Redesigning a minibinder against a DUF3783 protein

The target was a DUF3783 domain-containing protein from Eubacteriales.

Target sequence: MGMLLAYELEKGTERELKDLAAALGHQVKIVGSSNYGDPLGYVAGIAGFKKSGIRDTEGKLGSEMLVFCGLDREAMDLLLAGLRERKLQIPLKAVITPHNIQWTSRMLYQELKKEHETMTAMKKSPL

Starting binder: MARAEFDRVVLRADGSVESREVVTAPVAEIFDESEDRIVKPDPETGRDRFAFLGAAGPDGTRVEYFRRRDR

Predicted structure:
Amino acid sequence: MGMLLAYELEKGTERELKDLAAALGHQVKIVGSSNYGDPLGYVAGIAGFKKSGIRDTEGKLGSEMLVFCGLDREAMDLLLAGLRERKLQIPLKAVITPHNIQWTSRMLYQELKKEHETMTAMKKSPL
Amino acid sequence: MARAEFDRVVLRADGSVESREVVTAPVAEIFDESEDRIVKPDPETGRDRFAFLGAAGPDGTRVEYFRRRDR
């Protein structure tokens, strides 16, 4: 059983994601901006992580984001296939790892946005 | 078309690396060939990297592309 952290999804996408996750046996947590300044481990409910005590004040992220926690390879493959079958396009996706588990959602978002924008710009380059 | 270097990693069904090679390709083609994009650990180094995920084959084999930086 894994945990999906969902950020700023359109309502239809959120509903479809919850249905898919339930069918596959995973929990979905809708993350609100009040928690964007907390460690990912805390947001995912992992023992040993606490609220930061620092409130994020920068408002909405501005894009849909989906973060995966505690899914093994087979589970991840099935989930991603389900997203494709339902045509749920969530451009910013990441796995919680020992490297980023201490990051805040805001920090993760900024890194994913940077990577996504770089690759998208290269995709559109005419030459 | 913009071209970049990628680590092309072929994974067996169990997640082990079957092969890894450096390829240069148009970024647009890697987008078209991939089913998903996700930041995940490189299967050999464990470092978080931006990955383009290809389709799983009938035997569970799949191809993943990790963008290399020019350095």

All structures here were computed models, and all binding outcomes were predicted from them rather than measured.

The first design made F31Y and S34F in the starting binder, the initial reference, and was expected to hurt binding. On the binder's helix, Tyr31 lay against target Met119 and Lys123 just as Phe31 had, while loop position 34 still lacked a steady partner. Elsewhere, binder Asp36 lost its salt bridge to target Lys93, but other polar contacts formed, leaving the cause unclear.

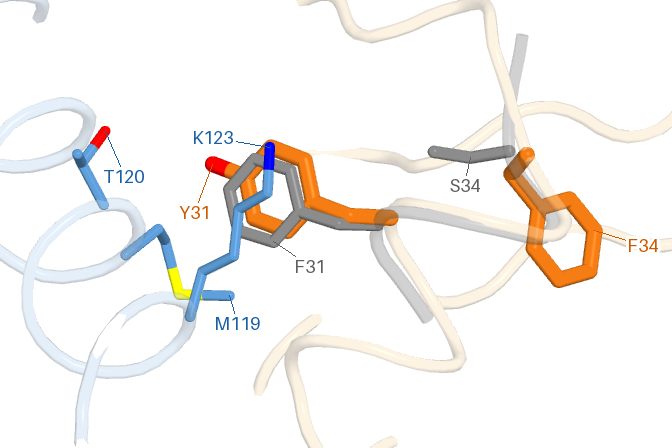
F31Y and S34F with target Met119, Thr120 and Lys123, showing old side chains in gray, new ones in orange and target residues in blue. Dashes in these pictures mark polar contacts in a single prediction; some don't hold up in repeat predictions, and the text doesn't count them.

D48G with R69E was expected to make little difference, so the reference stayed. Binder Gly48 gave up a hydrogen bond to target Thr97, and binder Glu69 replaced a salt bridge to target Glu115 with a meeting of like charges. Neither original interaction seemed essential.

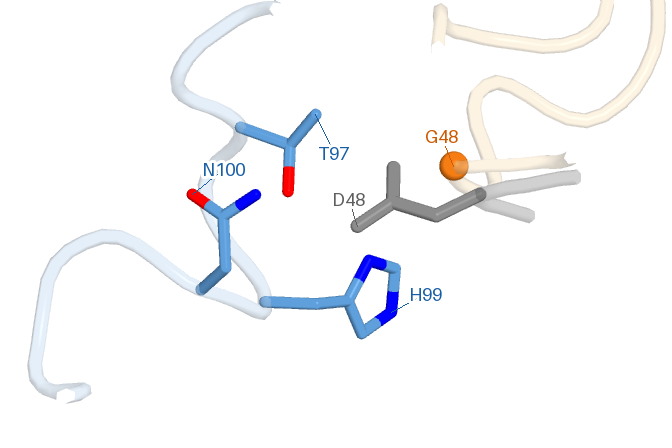
D48G beside target Thr97, His99 and Asn100.

Pairing F31Q with R62Y was expected to hurt badly, and no reliable complex emerged. Binder Phe31 had rested against target Met119 and Lys123, and Arg62, on the binder's fifth strand, had formed a salt bridge with target Asp77. Either loss could have mattered.

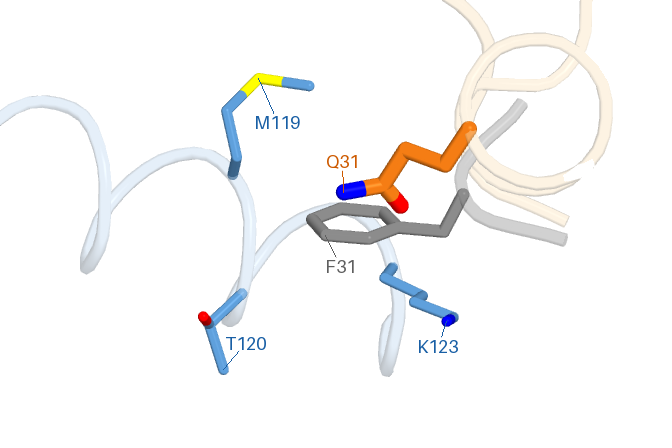
F31Q beside target Met119, Thr120 and Lys123.

Next came R3D and D48Q, expected to hurt severely. Arg3, on the binder's first strand, had only grazed target Met122, while binder Asp48 had hydrogen bonded to target Thr97. The charge reversal or the longer glutamine may have been unwelcome, but the new model was too uncertain to say.

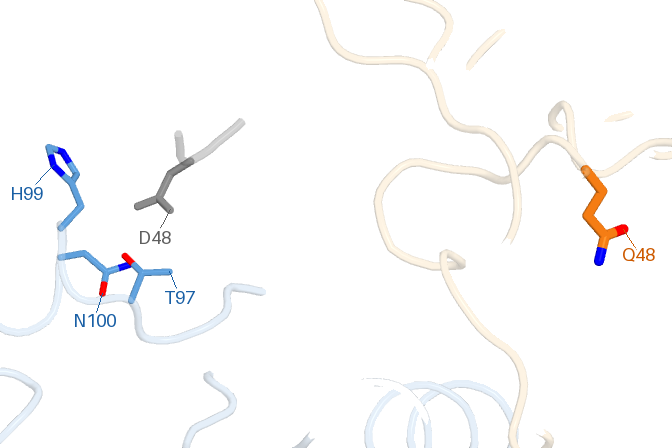
D48Q overlaid on the earlier pose, with target Thr97, His99 and Asn100.

L11A and D14G, in the first strand and a nearby loop, were expected to hurt greatly. Both original residues had merely brushed target Arg73, and the new design could not be placed reliably. Trimming these side chains might have loosened the binder's own fold.

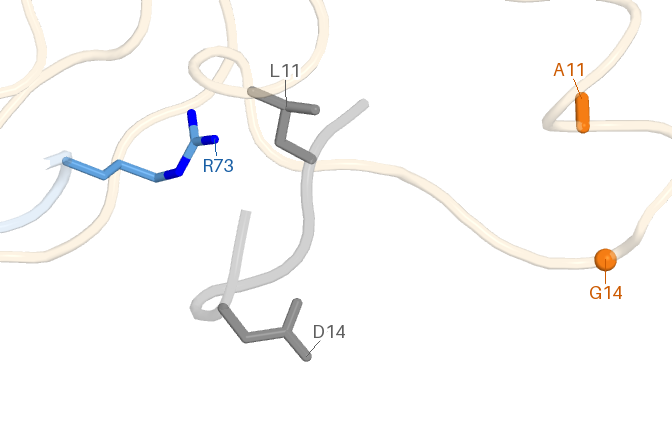
L11A and D14G overlaid on the earlier pose, with target Arg73.

A design carrying A28G and R37A was expected to hurt binding sharply, and its placement was uncertain. Binder Ala28 had made slight contact with target Lys123, and binder Arg37 with target Pro91 and Lys93. Such light contacts explained little, although glycine could have destabilized the helix.

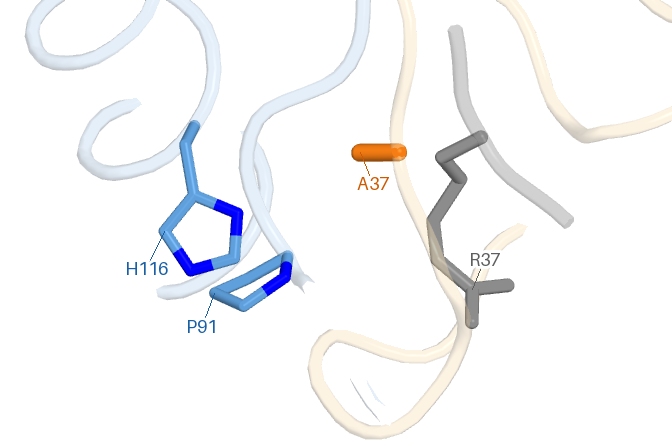
R37A overlaid on the earlier pose, with target Pro91 and His116.

I38V and R67H were expected to help, and this design became the reference. On the binder's third strand, Val38 stayed against target Lys93 and Ala94 but lost isoleucine's contact with Phe68. On the fifth, His67 leaned on target Met119 as arginine had. Smaller side chains may have fitted more comfortably, though the contacts showed no clear cause.

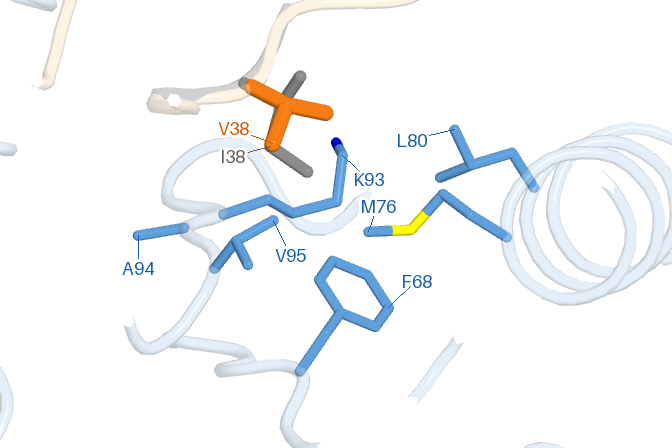
I38V among target Phe68, Met76, Leu80, Lys93, Ala94 and Val95.

Adding M1L and K40E was expected to hurt a great deal. The binder's first residue still met target Leu127, while position 40, on the third strand, shifted its faint contact from target Val95 to Thr97. Among other rearrangements, binder Phe50 lost contact with target Met119, suggesting a disturbance beyond the changed sites.

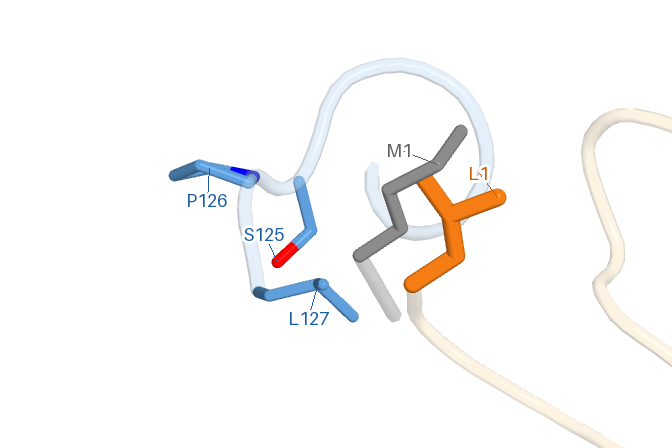
M1L beside target Ser125, Pro126 and Leu127.

V27E together with G46Q was expected to hurt heavily, leaving no dependable model. Binder Val27 had nestled against target Met119, Met122 and Lys123, a largely greasy patch that probably disfavored a carboxylate. Replacing binder Gly46 could also have strained a backbone that had hydrogen bonded to target His99.

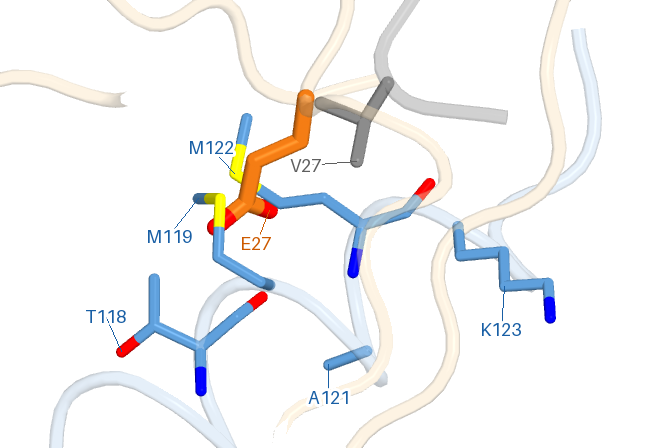
V27E overlaid on the earlier pose, with target Met119, Met122 and Lys123.

The loop changes A13K and R69M were expected to hurt. Binder position 13 lost its backbone hydrogen bond to target Arg73, and position 69 lost its salt bridge to target Glu115. Since the R69E design had tolerated losing that bridge, placing a lysine near the positive Arg73 was a plausible cause.

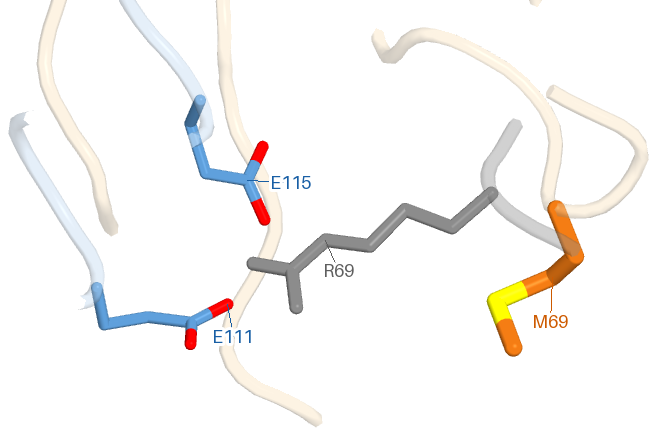
R69M beside target Glu111 and Glu115.

The combination of V39M and G54L was expected to help and was carried into the reference. Binder Met39 kept valine's backbone hydrogen bonds to target Lys93 and Val95 and its contacts with Ala94 and Leu112, while reaching farther to Glu111 and Glu115. Binder Phe50 also gained contact with target Leu112 and His116. Flexible methionine may have filled the space between the target's strand and helix. Binder Leu54, on the fourth strand, had no lasting target contact but could have steadied the fold.

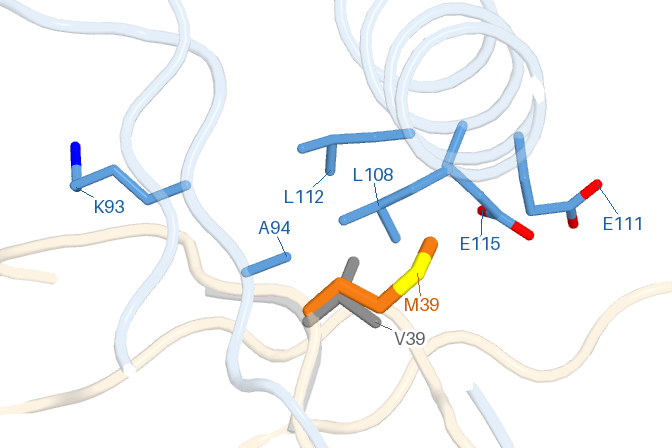
V39M among target Lys93, Ala94, Leu108, Glu111, Leu112 and Glu115.

D14Y and M39W followed and were expected to hurt badly, with no trustworthy complex. Binder Asp14 had only skimmed target Arg73, whereas binder Met39 had been closely surrounded. A rigid tryptophan was perhaps too bulky for a site that accepted valine and methionine.

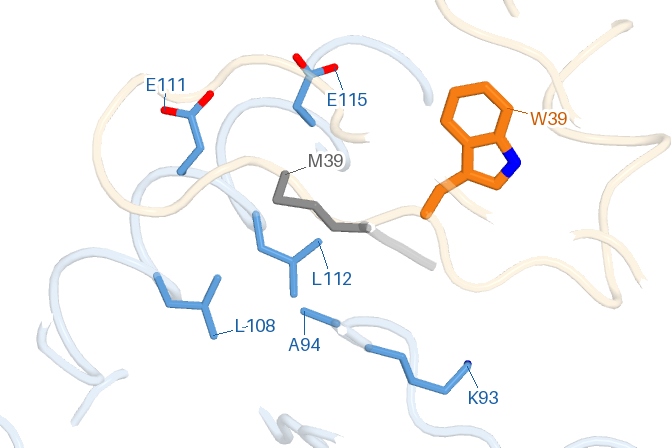
M39W overlaid on the earlier pose, with target Ala94, Leu108, Leu112 and Glu115.

L11D plus H67L was expected to hurt severely. In the reference, binder His67 hydrogen bonded to target Glu115 and lay against Met119; leucine, which has no polar side-chain atoms, did neither. Binder position 11 still only grazed target Arg73, though aspartate may have suited its strand poorly.

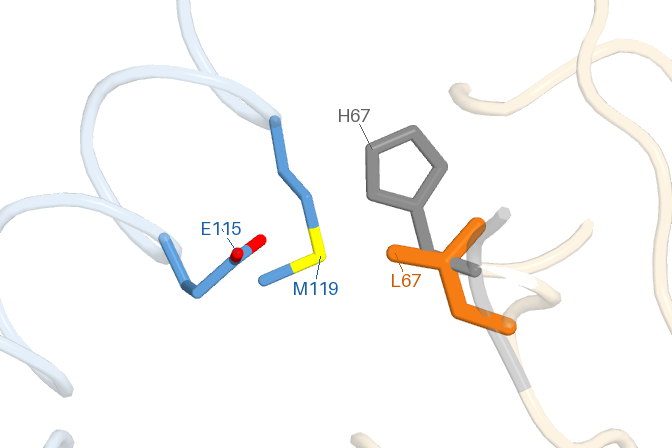
H67L beside target Glu115 and Met119.

Introducing D36L and L53F was expected to hurt greatly. On the binder's third strand, Leu36 could not keep aspartate's salt bridges to target Arg84 and Lys93. On the fourth, Phe53 made fuller contact with target Leu80 than leucine had, but this apparently could not offset the lost charge pairing and other shifts.

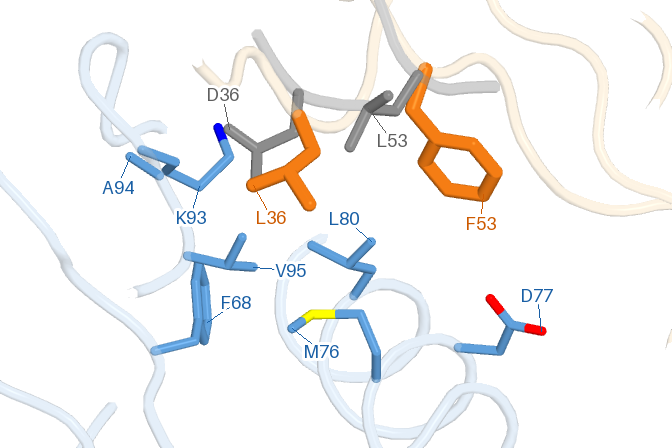
D36L and L53F near target Phe68, Leu80 and Lys93, with the old binder overlaid on the new pose.

In the binder's helix, V27I and A28Q were expected to hurt. Binder Ile27 kept the contacts with target Met119, Met122 and Lys123, and binder Gln28 engaged Lys123 more fully than alanine had. The contacts did not account for the decline.

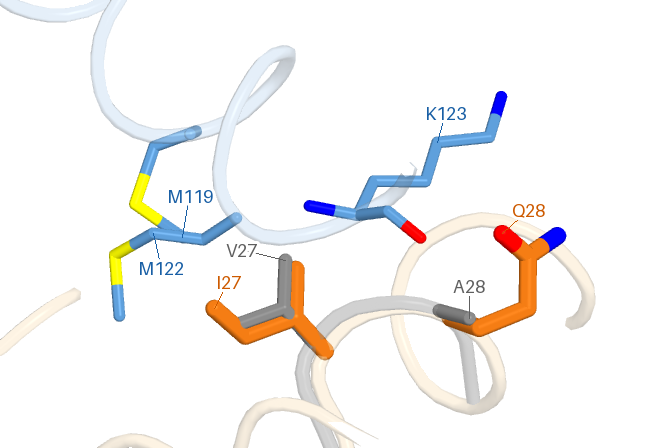
V27I and A28Q beside target Met119, Met122 and Lys123.

On the binder's fourth strand, D48S and A51T were expected to help, and both joined the reference. Ser48 preserved aspartate's hydrogen bonds to target Thr97 and Asn100, perhaps with a lower cost for shedding water. Binder position 51 had no consistent target contact before or after, but threonine favors strands, so either change could have contributed.

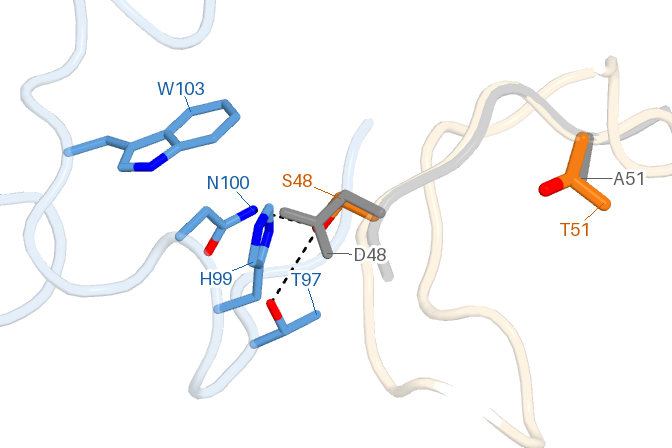
D48S and A51T with target Thr97, His99, Asn100 and Trp103.

F50Y and L53I were expected to neither help nor hurt, and were not kept. Binder Tyr50 retained the ring's contacts with target Leu112, Glu115, His116 and Met119 and added a hydrogen bond to His116, which may only have repaid the cost of burying a hydroxyl. Binder position 53 remained at the edge of target Leu80.

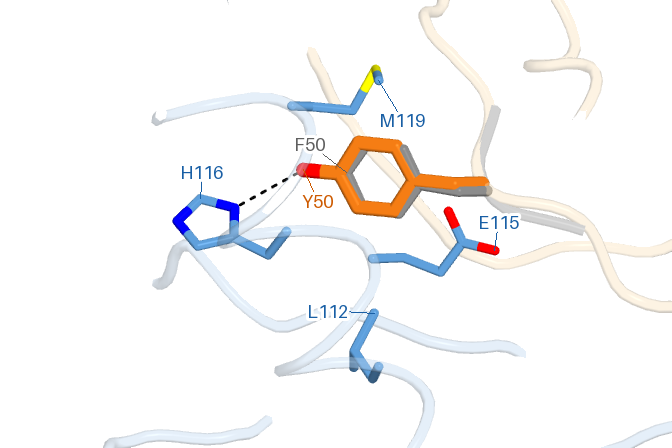
F50Y among target Leu112, Glu115, His116 and Met119.

V38D with R47W was expected to hurt sharply, and the binder's placement became uncertain. Binder Val38 had sat against target Leu80, Lys93 and Ala94, where burying a charge would probably be costly. Binder Arg47 had only brushed target His99, though a bulky tryptophan there might also have interfered.

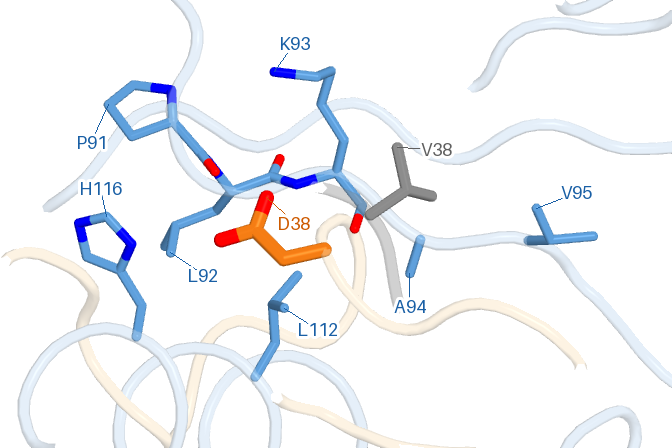
V38D overlaid on the earlier pose, with target Lys93, Ala94 and Val95.

The best design carried I38V, V39M, D48S, A51T, G54L and R67H, which together were expected to help binding greatly compared with the start. Its interface was modeled with confidence.

Final binder: MARAEFDRVVLRADGSVESREVVTAPVAEIFDESEDRVMKPDPETGRSRFTFLLAAGPDGTRVEYFHRRDR

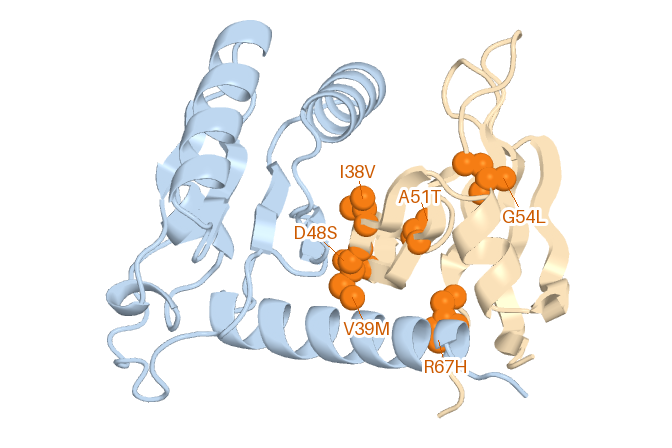
The final complex, with the target in pale blue, the binder in pale orange and the changed side chains as orange spheres.

Against this target, the predictions favored a binder strand whose backbone paired with target Lys93 and Val95, carrying a small nonpolar side chain at position 38 and a longer, flexible one at 39. Beside these, acidic binder residues 35 and 36 met target Arg84, with 36 also reaching Lys93. The target helix around Met119 was covered by binder Val27 and the aromatic rings at 31, 50 and 52. The preferred polar partners were a small, neutral serine at binder position 48 for target Thr97 and Asn100, and a histidine at binder position 67 for target Glu115.

The predictions disfavored designs with acids at binder positions 27 or 38, tryptophan at 39, glutamine at 31, or leucine at 36 or 67. Because the changes came in pairs, each of these preferences remained an inference.